# Minibinder design review: a Streptomyces RidA family protein

The target is a RidA family protein from Streptomyces.

Target sequence: MSSDAVRRISSGGPYEDAIGYSRAVRLPNGLVLVSGCTAADGGGPYDQAVAAFGVAFDALAQAGLGPEHVVRTRMYITHARDVDDVGRAHKELFDAVRPAASMIIVSGFVDPGMVVEVEVEAFGPVGEESA

Starting minibinder: RRLRGRLVEVKPEDVKPKEGDFDVHAIVPIPVKDPDDPPLVLVRFSLLSEPGKKRYAILRRVSEEEDGEWFSGELSGKEYTPLATRSLVERLFR

Co-folded model of the target and the binder:
Amino acid sequence: MSSDAVRRISSGGPYEDAIGYSRAVRLPNGLVLVSGCTAADGGGPYDQAVAAFGVAFDALAQAGLGPEHVVRTRMYITHARDVDDVGRAHKELFDAVRPAASMIIVSGFVDPGMVVEVEVEAFGPVGEESA
Amino acid sequence: RRLRGRLVEVKPEDVKPKEGDFDVHAIVPIPVKDPDDPPLVLVRFSLLSEPGKKRYAILRRVSEEEDGEWFSGELSGKEYTPLATRSLVERLFR
């Protein structure tokens, strides 16, 4: 095994220090866990889902992975009527990849304008990471 | 960010595309099921009118012409502006 350490990835956001979390972590076995991503720039549920997955993909890129490595998604939504819009975003992004997926209705998020949050788990080949 | 661009909504039969009022910050290739399917990308961009707001859109090529339109993820396109020119997308898919 070339590395036994968990690598922690930061996006530079202020809440990482305030709450004590990482944008993503990469395990020595090649698993990458991405923290919940939202995008509070407005738009409807489809737009928010696309943006949220975009934030997750930015984090995956820092771990050396891309959408093709995603094995698990979780979509948290605040309204059941938004299932089709969020599901459409997920299908457009992942129809070729086909990760394990969940869509879950929750009571809300930290920012009241947010209607979608997503989590992503990815798995990639462990290269020479002894450094 | 390497690419600056503008994108207008175009149809293959009407006009040559022009750059829109946006700046592209990242392009992420999205896997497609069939290699013969049109290319698919997720683009991070900002509008020139709101340069601090990050926006994301999924673009799919919808024309075989070199200047073909790219549309964000709705078939109608009513809520989205096409975000890429042929030259931007060709760099991604070469």

All structures and changes in binding described here are computed predictions, with no measurement behind them.

## The binder's sheet and the target's helices

The first mutant is Leu42→Tyr + Tyr56→Glu + Glu74→Ile. In the starting binder, Leu42 rests on target Gly54 and Phe57, Tyr56 covers target Val50, Ala51, Gly54 and Val55 and hydrogen-bonds to Asp58, and Glu74 pairs with target Arg88. Predicted affinity is about unchanged, so the starting design remains the baseline. The pose shifts, and the bonds from positions 56 and 74 disappear. New contacts may compensate: binder Val28 reaches target Phe57, and binder Arg44 bonds to the backbone of target Gly54.

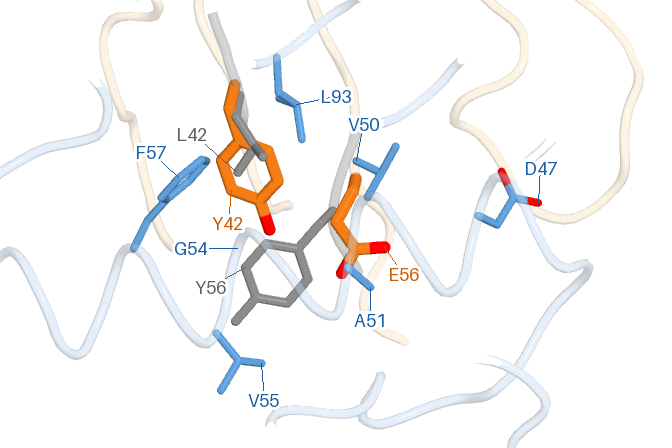
Tyr56→Glu + Leu42→Tyr, with old side chains in gray, new ones in orange and target residues, including Val50, Gly54 and Phe57, in blue. Each close-up shows one of several predicted models, with close polar atoms joined by dashes; the text counts only contacts that most of the models share.

Pro29→Asp + Leu42→Ala changes a proline that grazes target Pro67 and the leucine on target Gly54 and Phe57. The mutant ranks worse. Asp29 stays peripheral, while Ala42 no longer reaches the target, making lost hydrophobic packing the likelier cause.

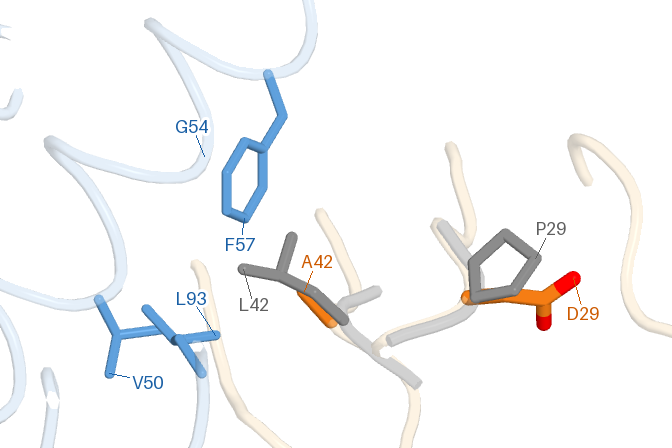
Leu42→Ala + Pro29→Asp, with target Val50, Gly54, Phe57 and Leu93.

In Ile30→Trp + Glu74→Arg + Tyr80→Lys, the old isoleucine sits among target Phe57, Pro67 and Leu93, the glutamate pairs with target Arg88, and the tyrosine has no stable partner. Computed binding goes down. Trp30 keeps the same neighbors and adds a hydrogen bond to the backbone of target Leu93, while Arg74 pairs with target Asp47. These contacts do not explain the decline.

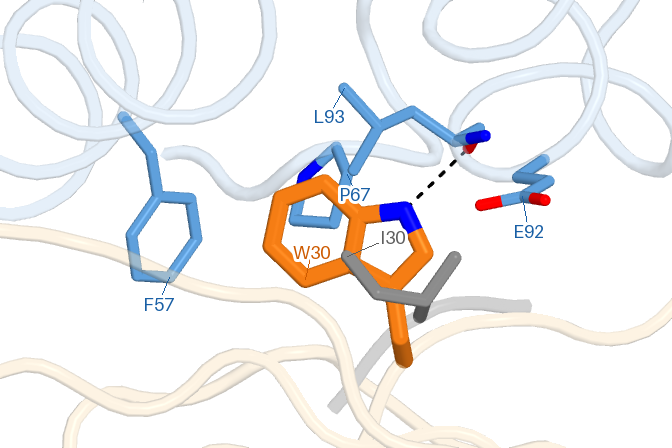
Ile30→Trp beside target Phe57, Pro67, Glu92 and Leu93.

Leu42→Val + Lys53→Arg + Ile58→Tyr alters the leucine on target Phe57, a lysine brushing target Asp41, and an isoleucine lying on target Val50 and Leu93. Predicted affinity falls sharply. The binder cannot be placed reliably, so there are no contacts to read. Shortening one nonpolar side chain while enlarging another may spoil the sheet's fit.

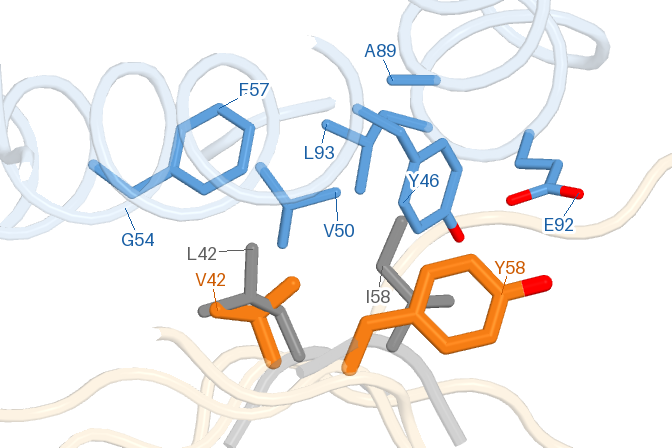
Ile58→Tyr + Leu42→Val, with target Tyr46, Val50, Phe57 and Leu93.

Leu42→Arg + Ile58→Gly replaces the same two side chains, which together cover target Val50, Gly54, Phe57 and Leu93. It is predicted to bind far worse, and no dependable pose emerges. Arginine brings charge to a nonpolar patch and glycine removes a side chain altogether, so either could be responsible.

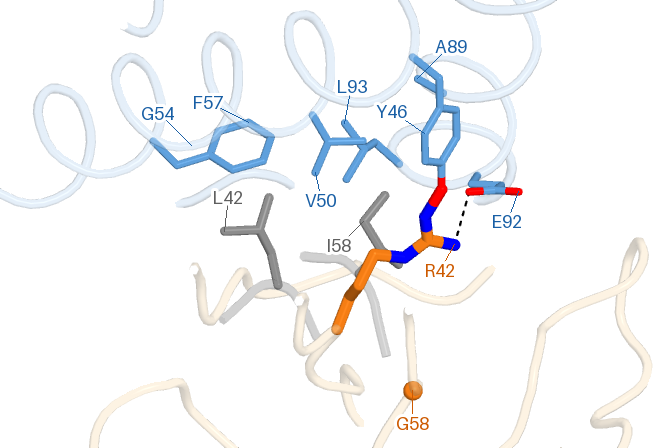
Leu42→Arg + Ile58→Gly, with target Val50, Gly54, Phe57 and Leu93.

## The target's Pro67 patch and the binder's outer surface

Val28→Met + Ser76→Asp + Glu90→Arg changes a strand valine touching target Pro67 and two residues without lasting target contacts. The modelled interface improves greatly, and this mutant becomes the baseline. Met28 spans target Phe57 and Pro67, while Asp76 and Arg90 find no stable partner. Binder Leu42 leaves target Gly54, and binder Glu74 loses its salt bridge. Methionine's longer, flexible side chain plausibly fills the hydrophobic patch better, although its effect is not isolated.

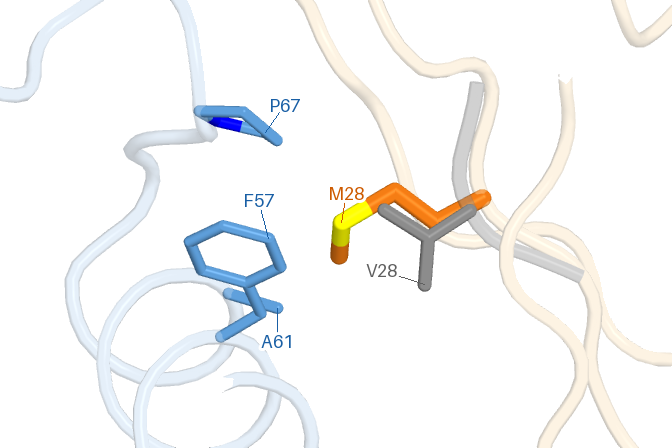
Val28→Met beside target Phe57, Ala61 and Pro67.

Glu19→Asp + Leu48→Lys involves two loop residues, neither in regular contact with the target. Predicted affinity rises, and both substitutions join the baseline. The new residues also stay off the target, and binder Lys33 loses its contact with target Asp95, so the interface offers no clear explanation.

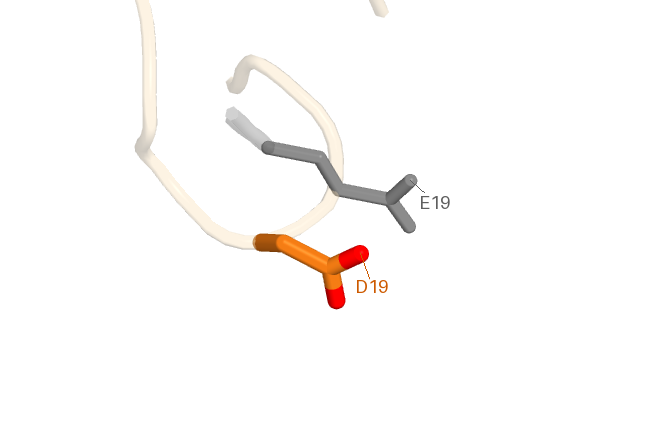
Glu19→Asp, with no target residue near enough to draw.

## Around target Asp58 and Val50

Arg6→Lys + Arg44→Gln replaces a loop arginine with no consistent partner and a strand arginine that lies against target Asp58 in a salt bridge. Computed binding drops steeply. Gln44 hardly reaches the aspartate, binder Tyr56 loses its hydrogen bond and packing there too, and Lys6 remains unengaged. This suggests that Arg44 both complements the negative charge and helps position the neighboring tyrosine.

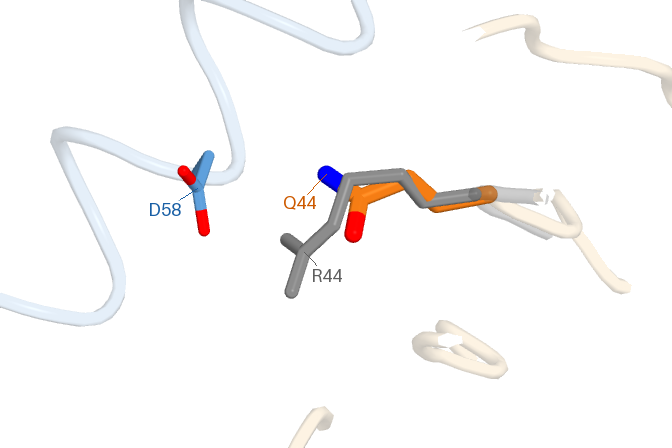
Arg44→Gln beside target Asp58.

Leu42→Tyr + Tyr56→Phe changes the leucine on target Phe57 and the tyrosine that now covers target Ala51, Gly54, Val55 and Asp58, hydrogen-bonding to the last. The mutant ranks far worse. Tyr42 gains packing and bonds to the target backbone at Val50 and Gly54, but Phe56 retains only target Ala51 and Gly54. The missing hydroxyl may matter in this pose, though the first mutant lost the same bond without penalty as it shifted.

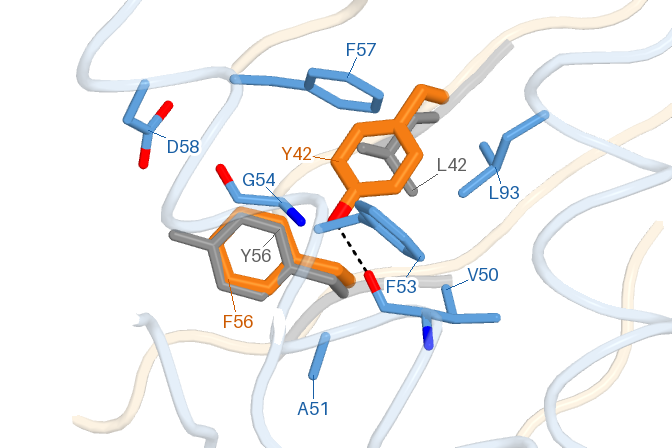
Tyr56→Phe + Leu42→Tyr, with target Val50, Gly54, Phe57 and Asp58.

Leu3→Val + Ser49→Asp + Thr85→Ser alters three residues that form no persistent contacts with the target. Predicted affinity holds about level, and the baseline stays. Val3 only skims target Glu68 and the others remain unengaged, consistent with positions that contribute little.

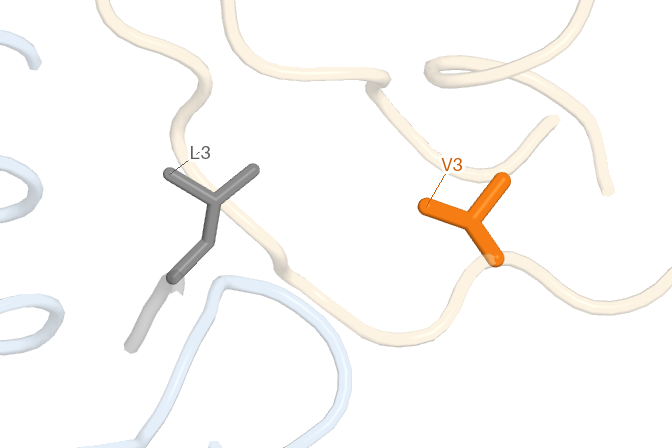
Leu3→Val, with the old binder laid onto the new pose and no target residue near enough to draw.

In Leu3→Thr + Ile58→Phe + Asp76→Gly, the leucine is free of the target and the isoleucine touches target Val50, Glu92 and Leu93. In the current baseline, Asp76 bonds through its backbone to target Asp47, despite their like charges. The modelled interface deteriorates badly. Phe58 keeps the same neighbors, but binder positions 75 and 76 both lose target Asp47. An oversized ring or a loop loosened by glycine could account for it.

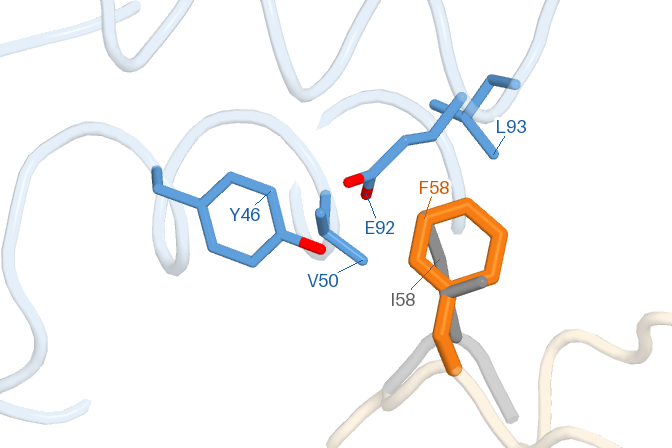
Ile58→Phe among target Tyr46, Val50, Glu92 and Leu93.

Arg44→Met + Arg55→Gln + Ile58→Glu replaces the salt-bridge partner of target Asp58, an unengaged arginine, and the isoleucine on target Val50, Glu92 and Leu93. Predicted affinity falls a long way. In a shifted pose, Met44 meets target Gly54 and Val55, Gln55 forms a backbone bond with target Ala40, and Glu58 holds no contact. Losing the salt bridge and placing an acid at a largely nonpolar site probably outweigh these additions.

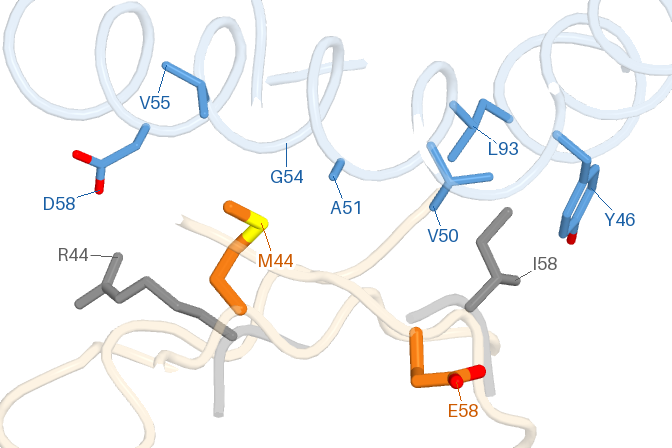
Arg44→Met + Ile58→Glu, with target Val50, Gly54, Val55, Asp58 and Leu93.

Leu3→Val + Tyr56→Arg + Asp76→Ser changes the free leucine, the tyrosine bonded to target Asp58, and the aspartate beside target Asp47. It is predicted to bind much worse. Arg56 forms salt bridges with target Asp41 and Asp58 but covers less of the helix, while Val3 and Ser76 have no stable partners. Charge pairing apparently cannot replace a flat ring lying over the small target residues Ala51 and Gly54.

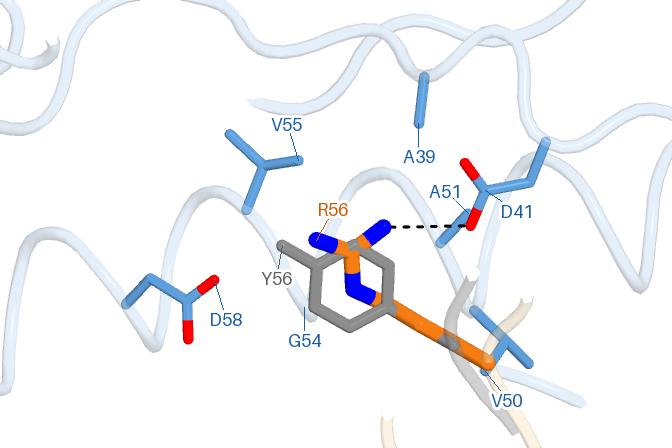
Tyr56→Arg, with target Asp41, Ala51, Gly54 and Asp58.

Gly5→Gln + Val32→Ile + Tyr56→Arg puts the same tyrosine substitution in different company: the old glycine lightly touches target Leu65 and Gly66, and the valine grazes target Ala96. Computed binding goes far down. Arg56 pairs with target Asp58 and covers Ala51, Gly54 and Val55, while Gln5 loses contact and Ile32 stays marginal. Both Arg56 mutants also separate binder Leu7 from target Ala61, and their shared substitution is the likeliest cause.

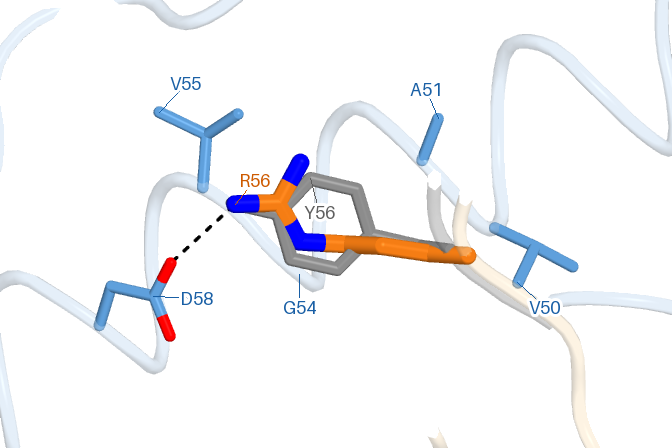
Tyr56→Arg against target Ala51, Gly54, Val55 and Asp58.

Lys53→Arg + Ile58→Ala changes a lysine now salt-bridged to target Asp41 and the isoleucine on target Val50, Glu92 and Leu93. This mutant ranks much worse. Arg53 preserves the bridge and adds hydrogen bonds to the target backbone, whereas Ala58 scarcely reaches the surface and binder Leu75 loses target Asp47. The loss of nonpolar bulk at position 58 is the probable cost.

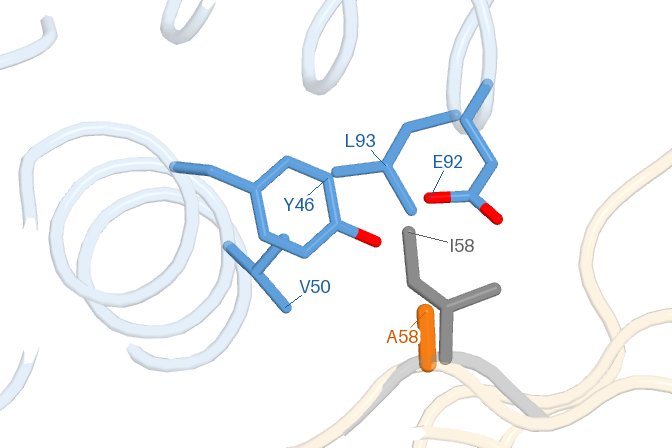
Ile58→Ala, with target Tyr46, Val50, Glu92 and Leu93.

## The rim loops and neighboring strands

Pro29→Trp + Pro31→Arg + Asp76→Gln replaces a proline grazing target Pro67, another resting on target Glu68 and Val97, and the aspartate bonded to target Asp47. Predicted affinity falls heavily. Trp29 finds no partner, Arg31 moves to target Ala96, and Gln76 merely brushes target Asp41. The prolines may hold this stretch in shape, but the lost bond at position 76 could also contribute.

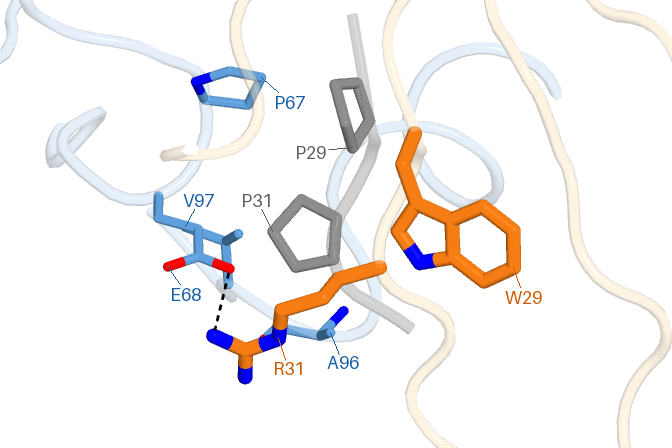
Pro31→Arg + Pro29→Trp, with target Pro67, Glu68, Ala96 and Val97.

In Arg4→Gln + Ile30→Trp + Lys33→Tyr, the arginine skims target Gly64, the isoleucine meets target Phe57, Pro67 and Leu93, and the lysine lies on target Ala96 near Arg98. The result is a large drop in computed binding, with no trustworthy placement of the binder. Both Trp30 mutants rank worse, hinting that the ring is too bulky here, though neither tests it alone.

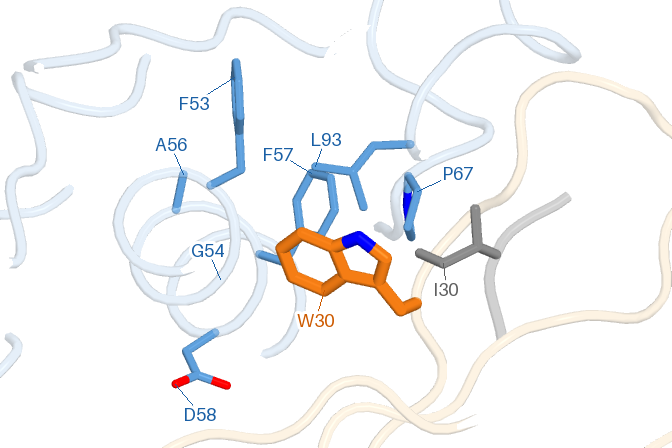
Ile30→Trp, with the mutant laid onto the earlier design's pose beside target Phe57, Pro67 and Leu93.

Lys33→Tyr + Leu42→Ile changes the lysine on target Ala96 and the leucine on target Phe57. The modelled interface deteriorates severely. Both new residues keep those partners, but the pose shifts, and binder Leu7, Met28 and Leu75 lose target Ala61, Pro67 and Asp47, respectively. Isoleucine's branching near the backbone or tyrosine's bulk may displace the binder, outweighing any relief of repulsion from target Arg98.

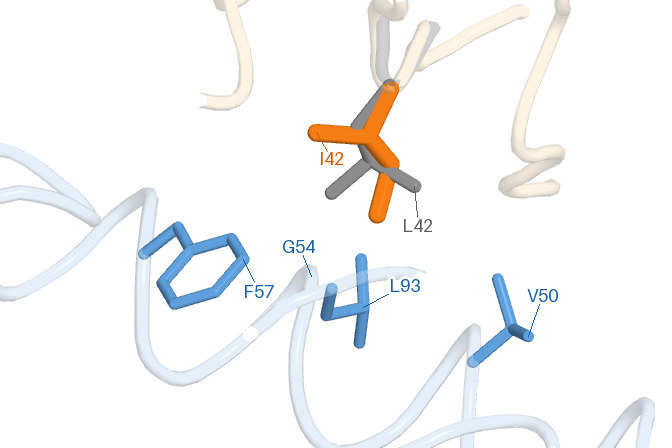
Leu42→Ile among target Val50, Gly54, Phe57 and Leu93.

Asp76→Ser + Lys78→Arg + Pro82→Val restores the starting serine beside target Asp47 and changes two strand residues with no lasting target contact. It is predicted to bind better and becomes the baseline. Ser76 keeps the backbone bond to the aspartate and adds another hydrogen bond, while Arg78 and Val82 stay off the target. Elsewhere, binder Arg6 gains target Gly64, and binder Leu7 trades target Ala61 for Phe57. Exchanging charge repulsion for a hydrogen bond plausibly helps, but earlier designs with Ser76 lack this contact, so context seems to matter.

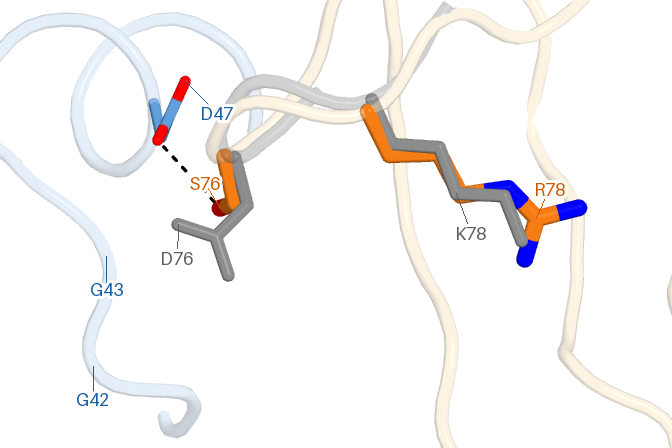
Asp76→Ser + Lys78→Arg, with target Gly42, Gly43 and Asp47.

## The whole interface

This baseline is the best design overall, ranking far better than the start with a confidently predicted interface. It carries Glu19→Asp + Val28→Met + Leu48→Lys + Lys78→Arg + Pro82→Val + Glu90→Arg.

Final sequence: RRLRGRLVEVKPEDVKPKDGDFDVHAIMPIPVKDPDDPPLVLVRFSLKSEPGKKRYAILRRVSEEEDGEWFSGELSGREYTVLATRSLVRRLFR

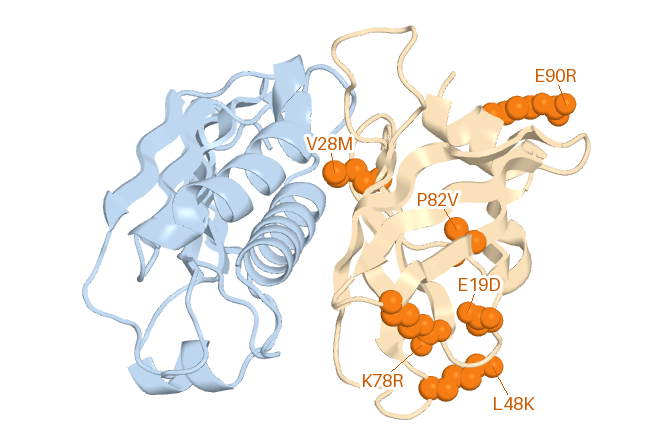
The final complex, with the target in pale blue, the binder in pale orange and side chains that differ from the start as orange spheres.

The predictions favor medium-sized nonpolar side chains over the target's hydrophobic surface: binder Met28 on target Phe57 and Pro67, Leu42 on target Phe57, Ile30 on target Leu93, and Ile58 on target Val50, Glu92 and Leu93. Binder Leu7 and Pro31 extend this cover. Target Asp58 appears best served by a pair of binder residues, with Arg44 supplying positive charge and Tyr56 supplying a hydroxyl and a ring across the helix.

At the rim, the favored design has a positive residue at binder position 53 for target Asp41 and a small, neutral hydrogen-bond donor at position 76 for target Asp47.

The predictions disfavor mutants that shrink, enlarge or charge binder position 58, neutralize Arg44, put arginine or phenylalanine at 56, place tryptophan at 30 or tyrosine at 33, or remove both Pro29 and Pro31. No mutant replacing Leu42 ranks better. Because every mutant combines substitutions, these preferences are inferences, but added salt bridges and hydrogen bonds repeatedly fail to rescue predicted binding when the central packing is disturbed.